# Edits to a minibinder against a phage head-tail adapter protein

The target was a phage head-tail adapter protein from Bacillaceae, possibly a single domain of it. Its site consisted mainly of strands, bordered by a short helix and a loop, and mixed nonpolar side chains with charged ones.

Target sequence: MRFEQIDFYANVKIDEDVLGNPIYDTVVIGSHDGRFNNWSSEEIALLDREVTRTQRKLMTDAPLDIIKQADFIRVGDDRYSIINDKRDYVRWRILHVREYFT

Starting binder, a helical protein of 90 residues: HHHEEEEEEEEEERKLRRNTRYFRRMLRIYQRRRRRKEDEEGGEGELEALEKRFRRIRRIFRLQYNYFKRRGSFKDPELLELFEAFLKLQ

Predicted structure:
Amino acid sequence: MRFEQIDFYANVKIDEDVLGNPIYDTVVIGSHDGRFNNWSSEEIALLDREVTRTQRKLMTDAPLDIIKQADFIRVGDDRYSIINDKRDYVRWRILHVREYFT
Amino acid sequence: HHHEEEEEEEEEERKLRRNTRYFRRMLRIYQRRRRRKEDEEGGEGELEALEKRFRRIRRIFRLQYNYFKRRGSFKDPELLELFEAFLKLQ
Repeated sequence: MRFEQIDFYANVKIDEDVLGNPIYDTVVIGSHDGRFNNWSSEEIALLDREVTRTQRKLMTDAPLDIIKQADFIRVGDDRYSIINDKRDYVRWRILHVREYFT
Repeated sequence: HHHEEEEEEEEEERKLRRNTRYFRRMLRIYQRRRRRKEDEEGGEGELEALEKRFRRIRRIFRLQYNYFKRRGSFKDPELLELFEAFLKLQ
């Protein structure tokens, strides 16, 4: 079982251009342990096929306020958006994430 | 390998500095408008929107502070000073 470092990022408005359009930047707000899990046979049977085809499960010990404020995460060189979070147990949460390019 | 990590940290510090400047502007605007709110009819919607933005920015800024504090890495003493000023805000 291998744990990875999960970096959590938020998009914040830092300025406006001359037309009033917001200018955003991405900032790190936390770094926590996590691990990708495979979908179980039961989950593949029960979930929408698009979910199991395009999303991955990520178990993490990040605090809820980090997860709720984050707009995306980074795992190594890869980026993922957070689709939803599920409370699992006392310490760990399950995130559904999807690869995020650009 | 070491300089790659260092460059990434420097970039994150630059972003934090920009966010801090923006946060200070928003705080000044918010405080000014809050002080004048009773004199301006119809300004409550604008003030509420500004307050929502300020709350989110403050929450994000606190999370960034905790991240850098946990790493023990405030390389720029002026940035530390700005964080300490932020922590005194209400």

All structures and binding effects described here came from computation, not measurement. Each trial altered the working design, the best binder found up to that point.

## Trial 1: E12N+R18L+N19D

In the binder's first helix, E12 lay against target V28 and hydrogen-bonded to its backbone, R18 formed a salt bridge with target D25, and N19 grazed target I14 and V27. Here the edits lowered predicted binding and were dropped. The variant could not be placed reliably on the target. Removing a positive charge and adding a negative one near target D25 may have contributed.

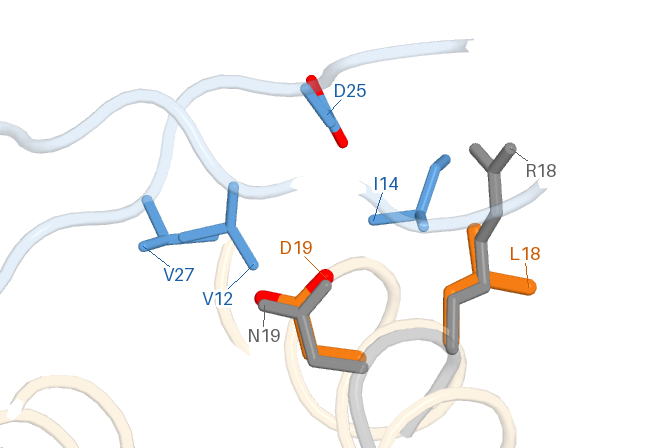
Binder edits N19D and R18L beside target V12, I14, D25 and V27, with old side chains gray, new ones orange and target residues blue. Dashes in these pictures mark polar contacts in a single prediction; the text counts only contacts that most of the models share.

## Trial 2: E8R+Y22R+R53E

Binder E8 paired with target R74, and Y22 rested on target K13, I14 and D15. In the second helix, R53 sat near the like charge of target K13. Put simply, the edits made the modelled binder stick more tightly, and all were carried forward.

Binder R8 formed a salt bridge with target D77, though it remained near target R74. Binder R22 paired with target D15, and E53 with target K13. Better charge matching probably helped, but no edit could be credited alone.

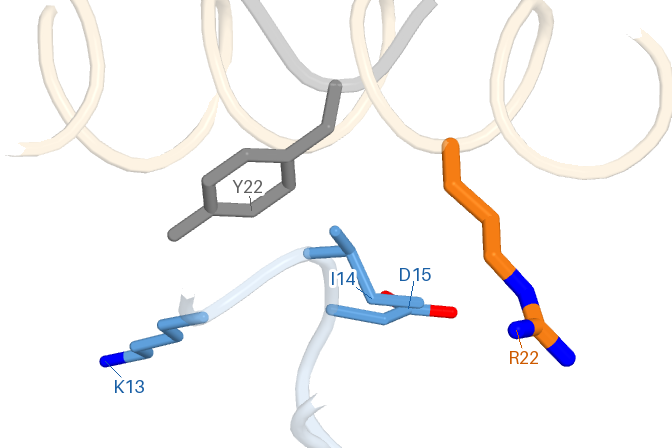
Binder edit Y22R beside target K13, I14 and D15.

## Trial 3: I57F

Binder I57, in the second helix, packed against target V12. Probably, I57F left the binder holding less tightly, according to the prediction, and it was rejected. The ring still met target V12, but binder F61 lost touch with target I14, suggesting that the added bulk disturbed nearby packing.

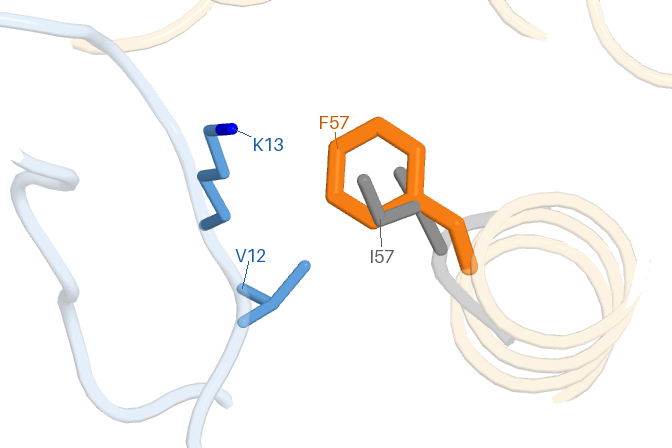
Binder edit I57F beside target V12 and K13.

## Trial 4: I57Q

The same binder isoleucine, resting on target V12, became glutamine. The binder bearing I57Q was predicted to underperform the working design, so isoleucine stayed. Glutamine only brushed target V12 and K13. Together, these two trials suggested that the position needed a side chain both nonpolar and compact.

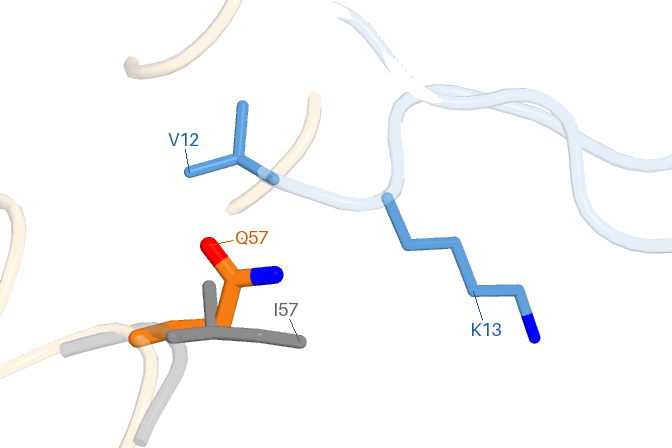
Binder edit I57Q beside target V12 and K13.

## Trial 5: K15W+E53G+R59F

Binder K15 hydrogen-bonded to the backbone of target T26, and E53 paired with target K13. Binder R59 lay against target D65 and Q69, forming a salt bridge with the aspartate. Here the edits sharply lowered predicted binding and were discarded.

Binder W15 packed on target V27 and F59 retained the arginine's packing, but the hydrogen bond and both salt bridges vanished. Nonpolar contact apparently could not compensate, and glycine may also have loosened the second helix.

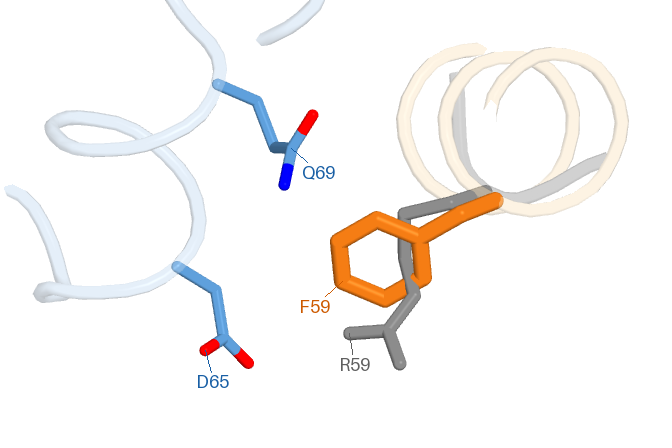
Binder edit R59F beside target D65 and Q69.

## Trial 6: M26A

Binder M26, in the first helix, stretched across target K13, I14 and D15. Put simply, M26A weakened the predicted grip and was not kept. Alanine scarcely reached target I14, and binder F61 lost that contact too. Methionine's length probably filled space that a methyl group could not.

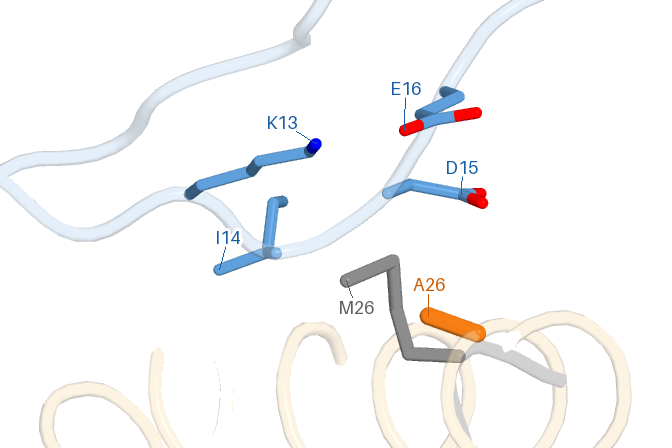
Binder edit M26A beside target K13, I14, D15 and E16.

## Trial 7: E4N+E12I+R56Y

Binder E4 sat near the like charge of target D77, and E12 held the backbone of target V28. Binder R56 hydrogen-bonded to the backbones of target N11 and Q69 and paired with target D71. The computed result was probably looser binding, and the edits were dropped.

Binder N4 had no lasting contact, while I12 and Y56 only skimmed the surface. The lost polar bonds likely outweighed any relief from repulsion.

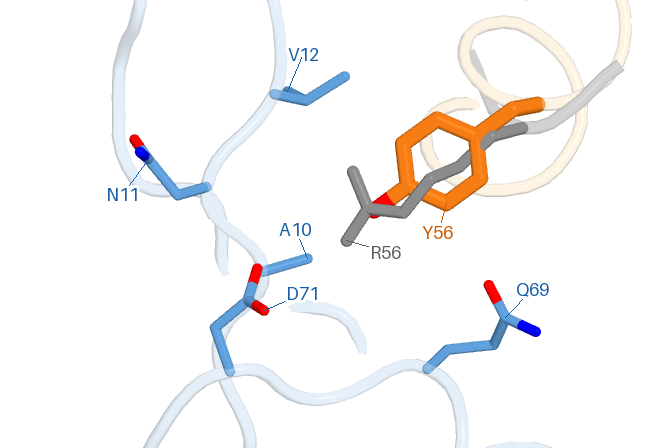
Binder edit R56Y beside target A10, N11, V12, Q69 and D71.

## Trial 8: K15M+R56Q+L63I

Binder K15 and R56 made the polar bonds described above, while L63 nestled against target I29, I66 and Q69. The binder bearing these edits was predicted to perform like the working design, which was retained.

The binder shifted on the target. Its M15 grazed target V28, Q56 hydrogen-bonded to target Q69, and I63 lost target I66. New contacts, including a salt bridge from binder R22 to target D25, may have offset the losses.

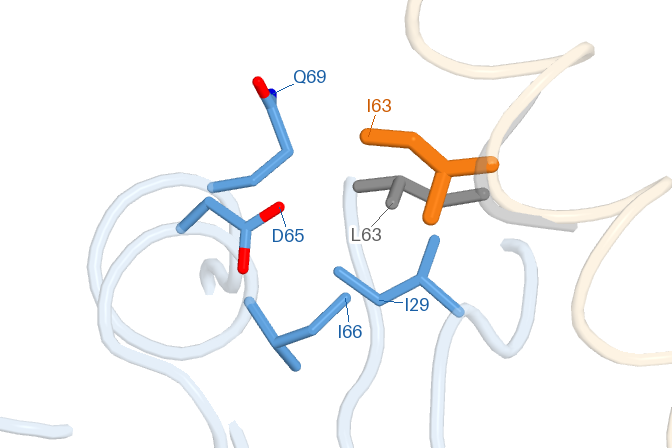
Binder edit L63I beside target I29, D65, I66 and Q69.

## Trial 9: R33Q+I57P+I60Q

Binder R33 paired with target E16 while lying near target K13. Binder I57 packed on target V12, and I60 on target A10, V12 and Q69. Here the edits greatly reduced predicted binding and were rejected.

Binder Q33 and P57 made no stable contacts, and Q60 kept only target V12. Proline tends to break helices and glutamine suits nonpolar surfaces poorly, so several causes were plausible.

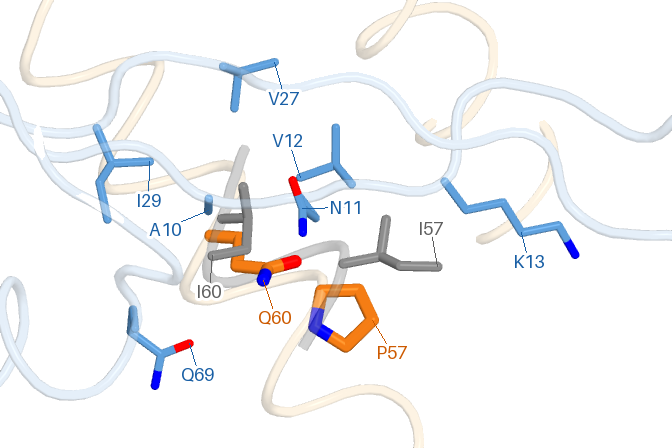
Binder edits I60Q and I57P beside target A10, N11, V12, K13, V27, I29 and Q69.

## Trial 10: I60E+L63I+Y67L

Binder I60 and L63 lay on the patch around target A10, V12, I29 and I66, and Y67 covered target V28 through S31. Put simply, the modelled binder stuck far less tightly, and the edits were discarded.

No dependable binding arrangement emerged. Since L63I had appeared in a tolerated combination, the likelier causes were the charge placed against a nonpolar patch and the loss of tyrosine's broad ring.

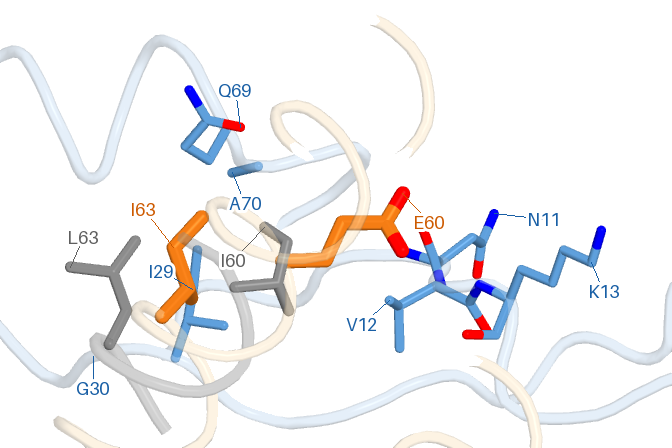
Binder edits I60E and L63I, laid onto the earlier design's pose, beside target N11, V12, K13, I29, G30, Q69 and A70.

## Trial 11: Y30Q

Binder Y30, in the first helix, had no persistent contact with the target. Probably, Y30Q left predicted binding about as tight as before, and it was not adopted. Glutamine made no lasting contact either, consistent with a position that contributed little to the interface.

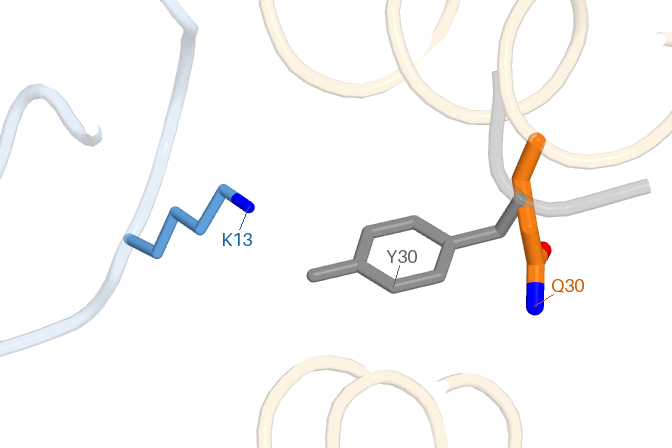
Binder edit Y30Q near target K13.

## Trial 12: R59K

Binder R59 packed on target Q69 and paired with target D65. The binder bearing R59K roughly matched the working design in the prediction, so arginine stayed. Lysine kept the packing on target Q69 but lost the salt bridge, which therefore seemed dispensable.

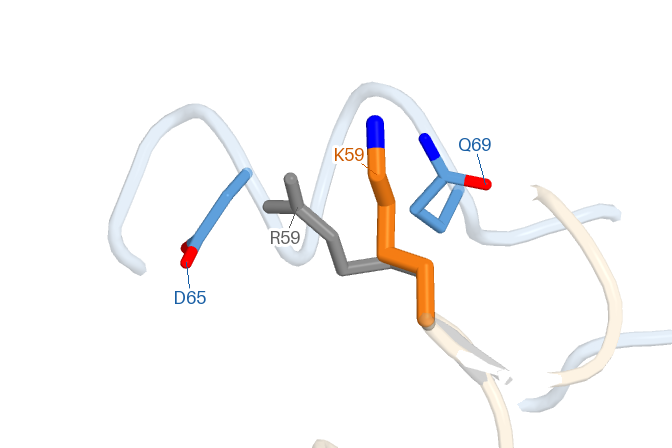
Binder edit R59K beside target D65 and Q69.

## Trial 13: L27R

Binder L27, in the first helix, did not consistently touch the target. Here L27R raised predicted binding and joined the working design.

The arginine also stayed clear of the target. Elsewhere, binder R22 gained a salt bridge with target D25 and binder I29 met target E16, while binder R8 lost its pairing with target D77. The benefit appeared indirect, and the contacts did not establish its cause.

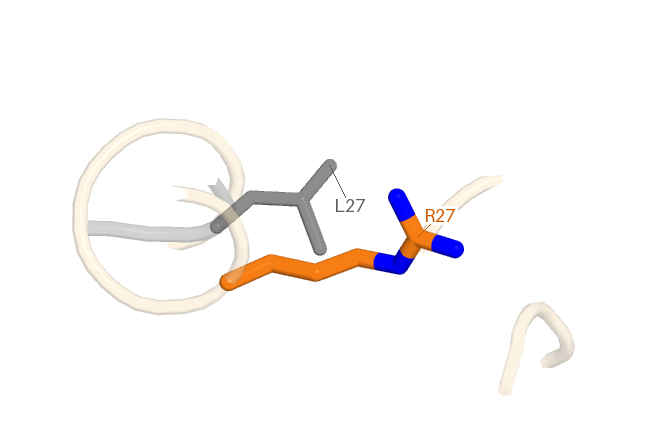
Binder edit L27R, with no target residue close enough to draw.

## Trial 14: I60Y+Y67L+R70L

Binder I60 packed on target A10, V12 and Q69, Y67 covered target V28 through G30, and R70 grazed target H32. Put simply, the edits made the predicted hold far weaker and were dropped.

The variant found no reliable placement. As in trial 10, binder I60 and Y67 had changed together, so the pair seemed important but their roles could not be separated.

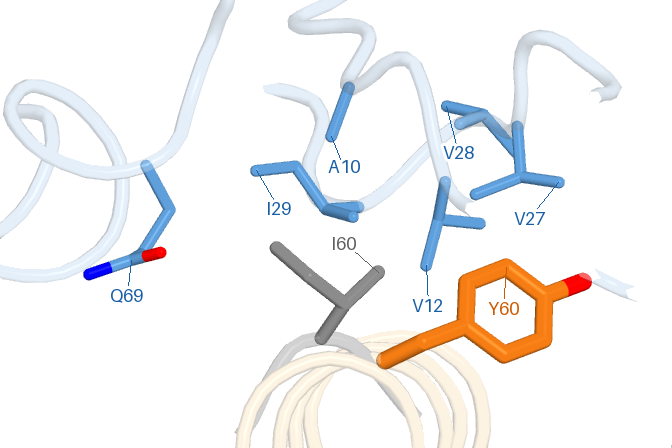
Binder edit I60Y, laid onto the earlier design's pose, beside target A10, V12, V27, V28, I29 and Q69.

## Trial 15: N66R

Binder N66, in the second helix, had no regular partner on the target. Probably, N66R loosened binding, as modelled, and it was rejected. The arginine found no partner either. Binder R22 lost target D25 and M26 lost target K13, but why these distant contacts changed was unclear.

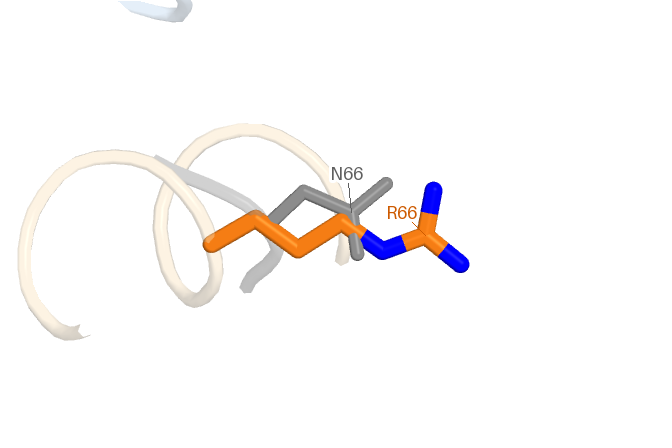
Binder edit N66R, with no target residue close enough to draw.

## Trial 16: R33L

Binder R33, in the first helix, formed a salt bridge with target E16 near the like charge of target K13. The binder bearing R33L fell short of the working design in the prediction, and arginine was retained. Leucine made no lasting contact, and binder I29 also lost target E16. The attraction to that glutamate had probably outweighed the nearby repulsion.

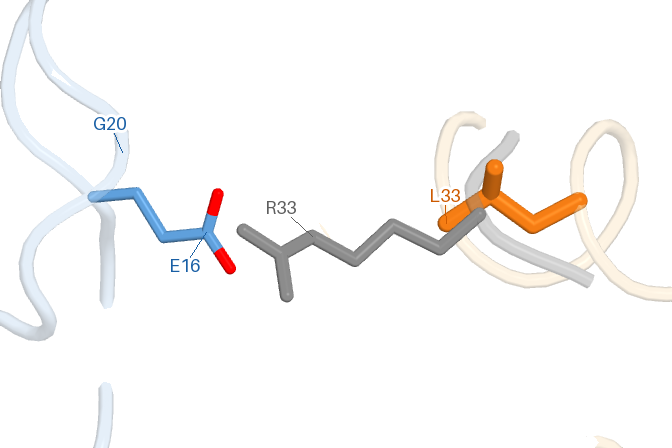
Binder edit R33L beside target E16 and G20.

## Trial 17: E10R+D39G+L79A

Binder E10 and D39 lay in the first helix and L79 in the third, none in steady contact with the target. Here the edits raised predicted binding and were carried forward.

The replacements also stayed off the interface, although binder R8 regained its packing on target R74. A more positive binder may have suited the site's acidic residues, but the contacts did not explain the gain.

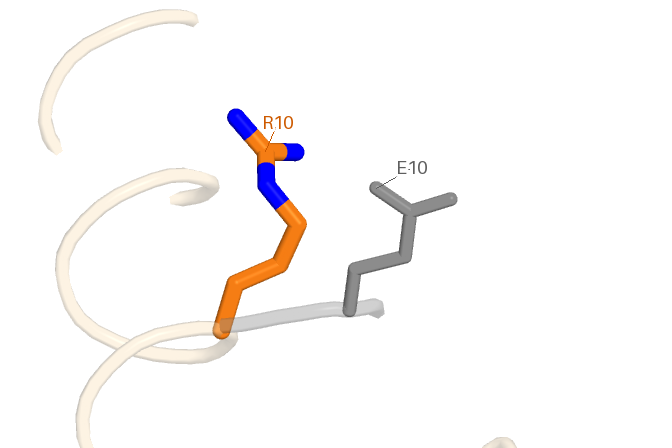
Binder edit E10R, with the old binder laid onto the new pose and no target residue close enough to draw.

## The resulting design

The best design carried E8R+E10R+Y22R+L27R+D39G+R53E+L79A. It was predicted to bind far better than the starting binder, with a confidently modelled interface.

Final sequence: HHHEEEEREREEERKLRRNTRRFRRMRRIYQRRRRRKEGEEGGEGELEALEKEFRRIRRIFRLQYNYFKRRGSFKDPEALELFEAFLKLQ

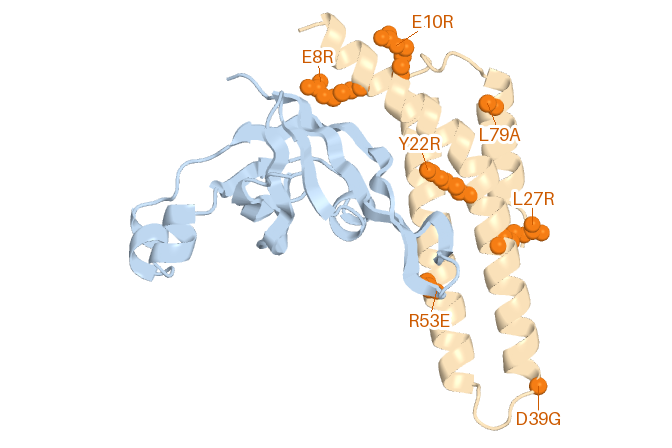
The whole final complex, with the target pale blue, the binder pale orange and side chains that differ from the start as orange spheres.

## What the target wanted from a binder

The predictions favored a closely fitted nonpolar core. Target V12 was best served by a compact hydrophobic residue at binder position 57, and target K13 through D15 by a long one such as binder M26. Binder I60, L63 and Y67 covered the adjoining patch from target A10 to the strand around target I29, although these positions were edited only in combinations.

Around this core, the predictions favored complementary charges: binder R33 for target E16, E53 for target K13, R22 and R25 for target D25 and D15, and R8 for target D77. Binder E12, K15 and R56 supplied hydrogen bonds to the target's backbone, though the last two could be replaced in one shifted arrangement. Binder positions 30 and 59 tolerated the substitutions tried singly.

The predictions argued against bulky or polar residues at binder position 57, shortening binder M26, removing the charge of binder R33, and replacing binder I60 and Y67 together. Extra positive charge away from the interface was no general remedy, since it helped at binder position 27 and hurt at position 66.